The target is an SMI1/KNR4 family protein from Streptomyces. Its site combines a helical face and neighboring strands, which expose several nonpolar side chains, with loops carrying basic and acidic residues.

Target sequence: MTTNYVDRVVSMLGPSGNSHADPAAWQTLENELGVELPGEYKTLVDLYGPLLLNQHLFIKHPATERRNLGAWIQSTVTAFRRSRLQGPEGEIRFGGPDGLVPLSSTDRGEYVFGVHDRNGEGWTLMACDGDEPDFFEYHMGYAEWLYRYLIGESMFGPETEVFYPGPVVMESMPVSETDEMRVLHGPDRGM

The starting design is a helical minibinder of 64 residues: SSVPEQLDEIARENADDPNKVVFYAVRLALGLGDYYDYPELLERLLDEVDDNPLVRAAFEERRQ

Predicted complex (target, then binder):
Amino acid sequence: MTTNYVDRVVSMLGPSGNSHADPAAWQTLENELGVELPGEYKTLVDLYGPLLLNQHLFIKHPATERRNLGAWIQSTVTAFRRSRLQGPEGEIRFGGPDGLVPLSSTDRGEYVFGVHDRNGEGWTLMACDGDEPDFFEYHMGYAEWLYRYLIGESMFGPETEVFYPGPVVMESMPVSETDEMRVLHGPDRGM
Amino acid sequence: SSVPEQLDEIARENADDPNKVVFYAVRLALGLGDYYDYPELLERLLDEVDDNPLVRAAFEERRQ
């Protein structure tokens, strides 16, 4: 049996209450990035974004006026590039096609990035914790990373677990000046 | 406290690690820009980071 982490995340979050799926918006973003983003990431973003998970993890969407993923990625890449952060192998590169591409962030200044492995291994993840300029590698896809985050594993480096017992609380973020935030609860998940 | 005051505090509290000074200063700007969902604010805040004398000194020390 092959583990489908998209299905596991969907089981925790429940049916999507809103969808902004827009293939043209993804194409525009990917052209600007110079890289094709992971399909499971785009699937989850289309199902649930823009979303705030458990008042902590932000998910944005490329098709919305506000909470726009493309604008956020560009701003985040610009900021991290200006920081010129140094890693073990020199200055850390941000932005596509070969650098760290921002995928999600938190209200505590944590970030998860994707990096595309052009040698055919797909995507791996790098997470930045909120307290130190340290990056931690997670050899998994975004759906598995998100699933493990939702069950309380440390997904922004050691000792970073944040567990929210009970159904997942989701805030459907407003996408325009006239839109309202909605609070949704996932199904009972036995934890 | 104001952004300039927070940047000064960041630089003083982390004077022994220029990489931390730069990291926390940029993170302050990112946090505020993201909170307000306002990219022009972020750009102004990043300019304030770059213009802060203590943070600029950390940028330069790190290059050595």
């Amino acid at each position: 049996m092959t583990t489908n982490y998209v299905d596991r995340v969907v089981s925790m979050l429940g049916p999507s209450g809103n969808s902004h799926a827009d293939p043209a918006a993804w194409q525009t973003l990917e052209n600007e990035l110079g890289v094709e983003l992971p399909g499971e990431y785009k699937t989850l973003v289309d199902l649930y974004g823009p979303l705030l998970l458990n008042q902590h993890l932000f998910i944005k969407h490329p098709a919305t006026e506000r909470r726009n993923l493309g604008a956020w990625i560009q701003s985040t890449v610009t900021a991290f590039r200006r920081s010129r952060l140094q890693g073990p192998e020199g200055e850390i590169r941000f932005g596509g096609p070969d650098g760290l591409v921002p995928l999600s962030s938190t209200d505590r200044g944590e970030y998860v990035f994707g990096v595309h492995d052009r040698n055919g291994e797909g995507w791996t993840l790098m997470a930045c914790d909120g307290d130190e300029p340290d990056f931690f590698e997670y050899h998994m896809g975004y759906a598995e990373w998100l699933y493990r985050y939702l069950i309380g594993e440390s997904m922004f480096g050691p000792e970073t677990e944040v567990f929210y017992p009970g159904p997942v609380v989701m805030e459907s973020m407003p996408v325009s000046e006239t839109d309202e935030m909605r609070v949704l609860h996932g199904p009972d998940r036995g934890m | 406290s104001s952004v300039p005051e927070q940047l000064d505090e960041i630089a003083r509290e982390n004077a022994d690690d220029p990489n931390k000074v730069v990291f926390y200063a940029v993170r302050l700007a990112l946090g505020l820009g993201d909170y307000y969902d306002y990219p022009e604010l972020l750009e102004r805040l990043l300019d304030e980071v770059d213009d802060n004398p203590l943070v600029r000194a950390a940028f330069e020390e790190r290059r050595q």

All structures and binding outcomes described here are computational predictions, not measurements. Each candidate is made from the current lead, the best design so far, and is compared with it. Mutations always refer to the binder.

The first candidate carries L30M in helix 2, where leucine rests against target A79 and F80. The mutation is predicted to be neutral, and the starting design remains the current lead. Methionine keeps both contacts and reaches target Y111, while binder R27 loses its hold on target G130, so gain and loss may cancel.

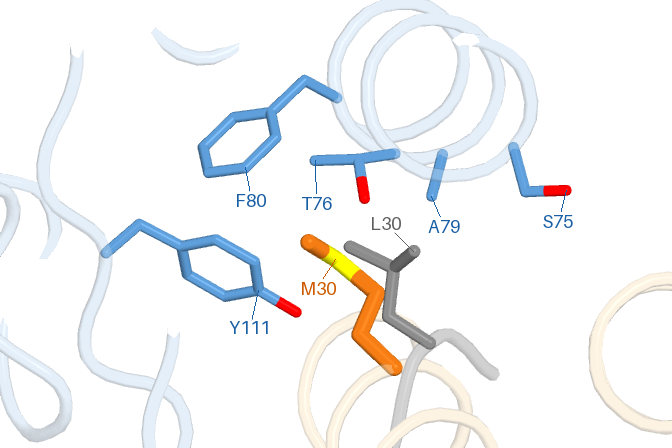
L30M, with the old side chain in gray, the new one in orange, and target S75, T76, A79, F80 and Y111 in blue. Only one of the repeated predictions is pictured each time, with dashes for its possible hydrogen bonds; the text goes by what most predictions agree on, which may be fewer bonds.

R62I replaces a helix 4 arginine that hydrogen-bonds to the backbone of target S83 and R84 and lies against R84. Computed binding is essentially unchanged, and the mutation is not kept. Isoleucine finds no stable partner, and binder D47 loses its salt bridge to target R82. The contacts do not explain why these losses are tolerated.

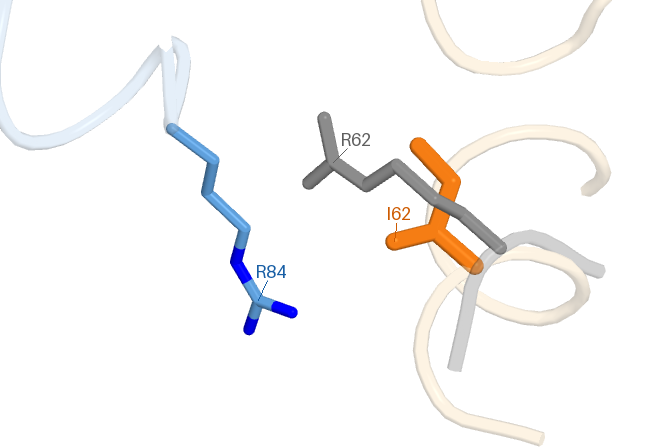
R62I near target R84, with the old binder superimposed on the new pose.

R62V exchanges the same arginine, with its bonds to target S83 and R84, for a smaller branched residue. This candidate scores level with the current lead, which stays in place. Valine touches target Q86, perhaps making up for some of what is lost.

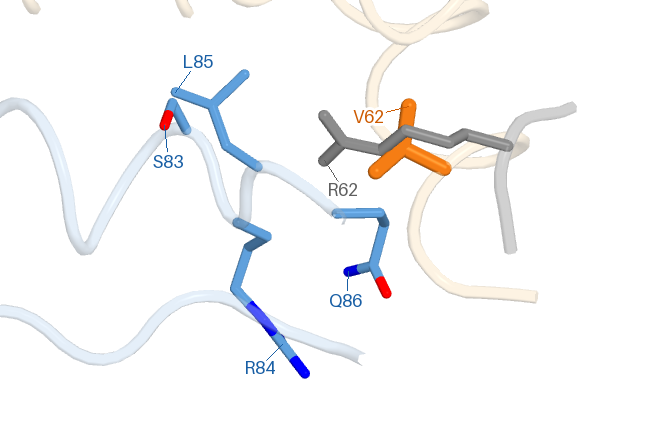
R62V beside target S83, R84, L85 and Q86.

In helix 3, D50F removes an aspartate that forms a salt bridge with target R82. Computed binding goes up sharply, and the candidate becomes the current lead. Phenylalanine lies against target R82 and S83, and binder D34 gains a backbone hydrogen bond to target R67. A broad ring covering this surface is probably worth more than an exposed ion pair, especially as binder D47 still pairs with the arginine.

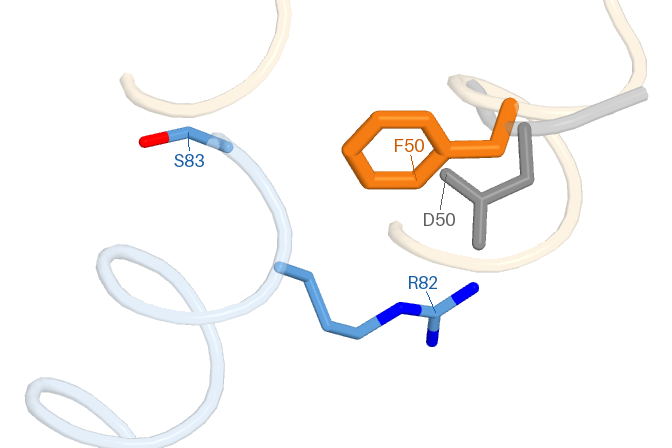
D50F with target R82 and S83.

F50L puts leucine in place of the ring that now spans target R82 and S83. The predicted effect is negative, so phenylalanine stays. Leucine contacts only R82, suggesting that a smaller nonpolar side chain covers too little of this patch.

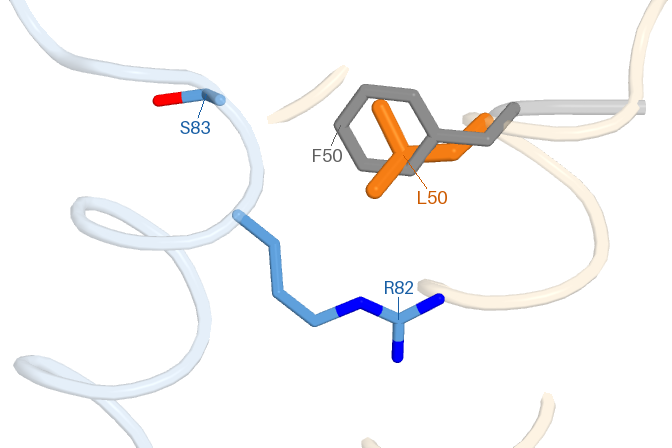
F50L with target R82 and S83.

F23I alters a helix 2 residue surrounded by target F80, L85, C128, E132 and P133. The candidate scores far below the current lead and is set aside. Of those partners, isoleucine retains only L85 and P133. The pocket appears to need the length and flat face of the ring, which a short, branched side chain cannot supply.

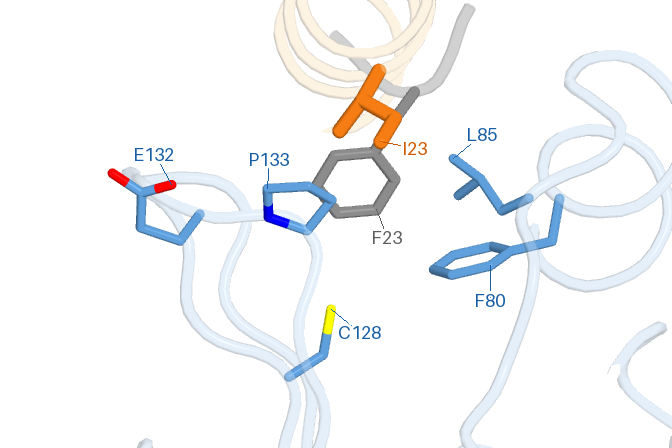
F23I among target F80, L85, C128, E132 and P133.

One helical turn along, V26A trims a valine that sits against target A79 and S83. By the model, this candidate is much less likely to bind, and valine is retained. Alanine only grazes the same residues, probably leaving a gap where the binder and target helices meet.

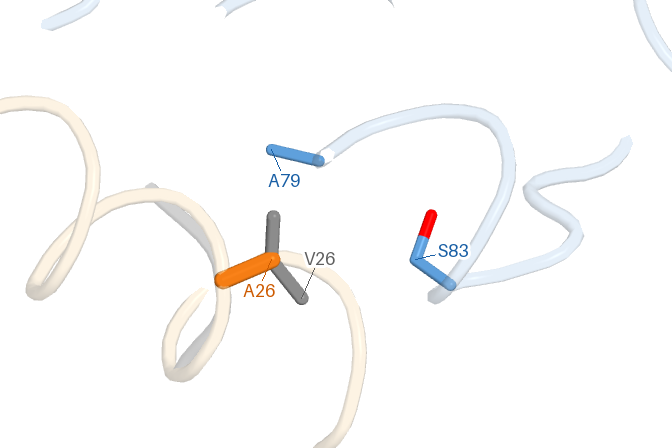
V26A opposite target A79 and S83.

Y24K changes a helix 2 tyrosine that leans on target D131 and hydrogen-bonds to its backbone. The mutation is predicted to be beneficial and joins D50F in the current lead. Lysine forms a salt bridge with D131, and binder K20 gains packing against target E132. A positive charge plausibly suits this acidic loop better than a neutral ring does.

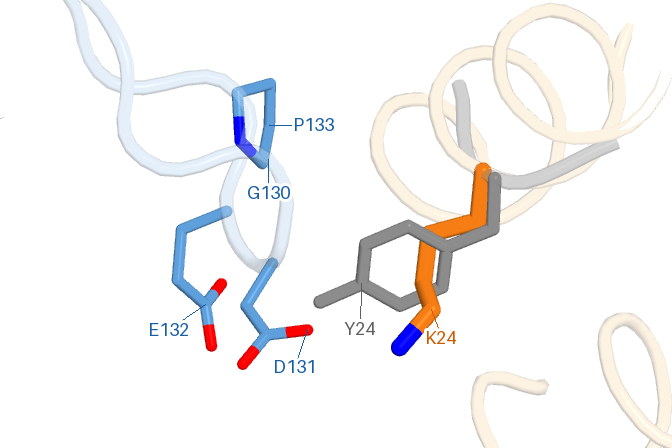
Y24K beside target G130, D131, E132 and P133.

R62I is next made in the Y24K/D50F background, where the arginine still bonds to the backbone of target S83 and R84. Computed binding goes down steeply, and arginine is kept. Isoleucine touches target Q86, but the backbone bonds disappear, as do the links from binder K24 to target D131 and from binder D34 to target R67. Since the same mutation is neutral in the starting design, its cost seems to depend on context, possibly through a shift in how the binder sits.

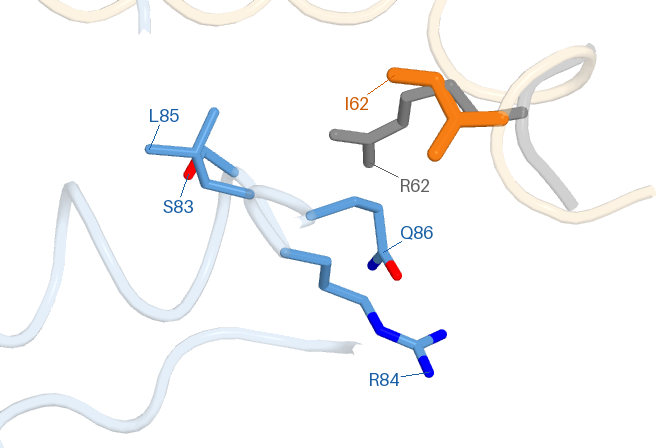
R62I beside target S83, R84, L85 and Q86.

K20Y replaces a helix 2 lysine that forms a salt bridge with target E132 and lies along E132 and P133. The predicted effect is strongly negative, and the current lead is unchanged. Tyrosine contacts target D131, E132 and P133 and bonds to the D131 backbone, yet the salt bridges from binder positions 20 and 24 both vanish. Added packing apparently cannot replace charge pairing at this loop.

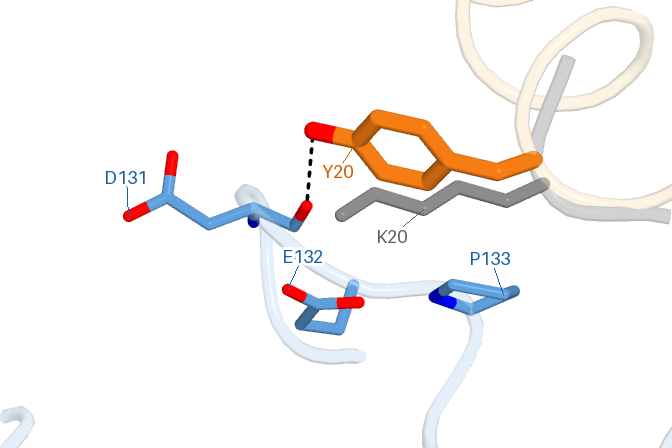
K20Y with target D131, E132 and P133.

F50E swaps the phenylalanine on target R82 and S83 for an acidic residue. This candidate scores below the current lead and is dropped. Glutamate forms a salt bridge with R82, as the original aspartate does, which supports the inference that surface coverage matters more here than complementary charge.

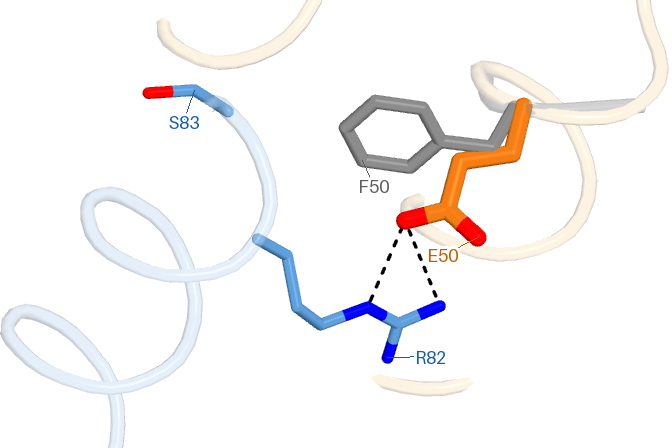
F50E with target R82 and S83.

Near the end of helix 4, R63P removes an arginine that lies close to the like-charged target R84. The predicted effect is negligible, and the mutation is not carried forward. Proline only brushes target Q86. Any repulsion relieved may be weak, since side chains near a chain end can often move apart.

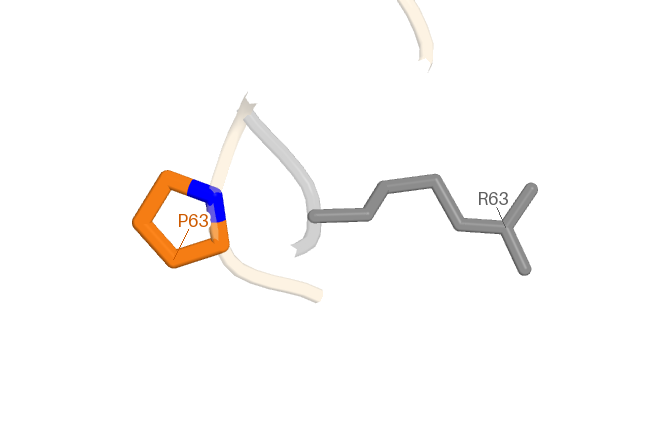
R63P, with the old binder superimposed on the new pose and no target residue near enough to draw.

F59W enlarges a helix 4 ring that rests on target S83 and R84. The model rates this candidate less likely to bind, so phenylalanine remains. Tryptophan keeps the R84 contact and hydrogen-bonds to the backbone of target R82 and S83, but no longer packs against S83. The bulkier ring may fit less well despite its new bonds.

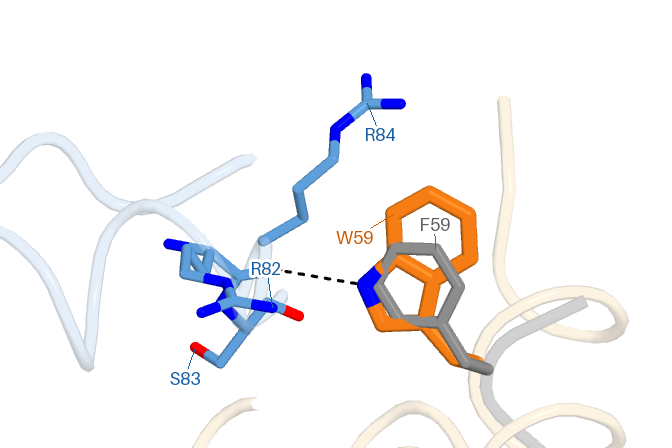
F59W beside target R82, S83 and R84.

R27V shortens a helix 2 arginine that contacts target G109 and G130, bonds to the G130 backbone and pairs with target D131. Computed binding goes up, making Y24K/R27V/D50F the current lead. Valine gives up the polar interactions and settles against target F80 and G109. It probably extends the nonpolar core at a lower cost in desolvation and flexibility, while binder K24 continues to pair with target D131.

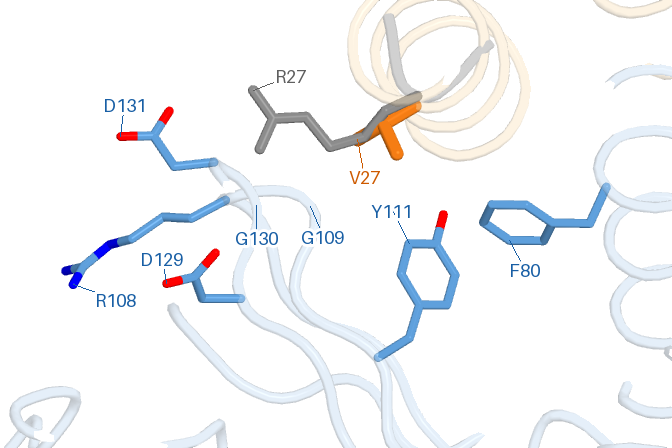
R27V with nearby target residues including F80, G109, G130 and D131.

F59H places a smaller, polar ring where phenylalanine meets target S83 and R84. The mutation is predicted to be neutral and is not adopted. Histidine keeps the S83 contact and trades packing on R84 for a hydrogen bond to the target R82 backbone, apparently an even exchange.

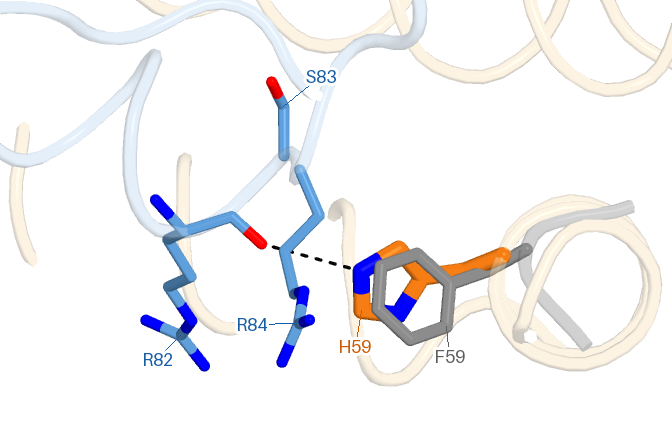
F59H beside target R82, S83 and R84.

F50I substitutes a beta-branched side chain for the ring covering target R82 and S83. It is predicted to be strongly deleterious, and the current lead stands. Isoleucine scarcely reaches R82. Together with the leucine result, this suggests that the position needs reach and shape as well as hydrophobicity.

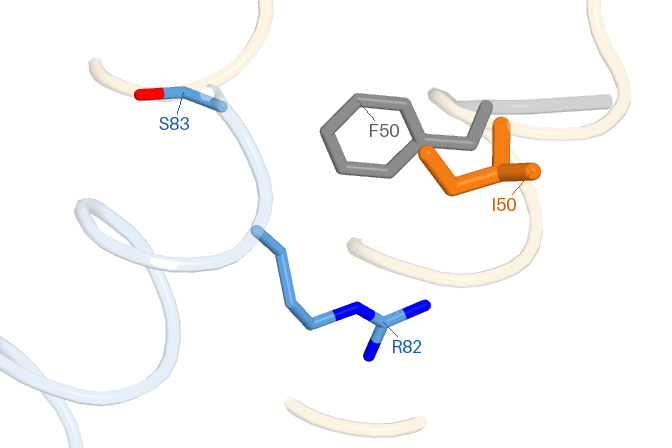
F50I with target R82 and S83.

The best design overall is Y24K/R27V/D50F, which scores far above the starting design and has a confidently predicted interface.

Final sequence: SSVPEQLDEIARENADDPNKVVFKAVVLALGLGDYYDYPELLERLLDEVFDNPLVRAAFEERRQ

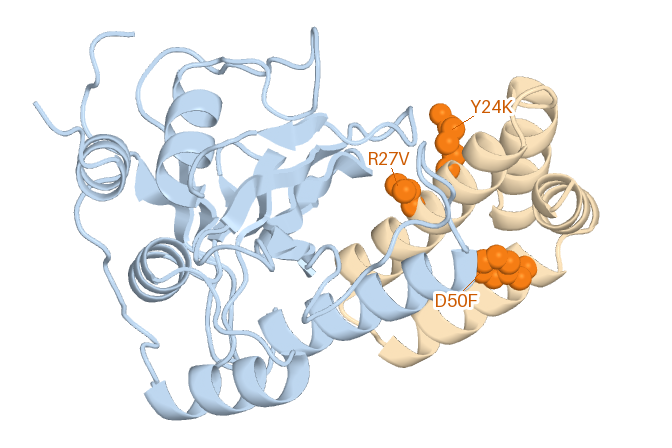
The final complex, with the target in pale blue, the binder in pale orange and the side chains that differ from the start as orange spheres.

The predictions favor a binder whose helix 2 presents a continuous nonpolar face to the region around target A79 and F80. This means an aromatic ring at binder position 23, valines at 26 and 27, and leucine or methionine at 30. Beside that core, they favor lysines at binder positions 20 and 24, paired with target E132 and D131, respectively. Binder D34 and D47 add modelled salt bridges to target K60 and R82, although neither position is varied here.

Along target R82 to R84, the model prefers phenylalanine at binder position 50, phenylalanine or histidine at 59, and an arginine at 62 that bonds to the target backbone, although the starting design tolerates its loss. The changes to avoid, by these predictions, are shrinking binder residue 23 or 26, trading the charge at 20 for a ring, placing an aliphatic or acidic side chain at 50, and enlarging 59 to tryptophan.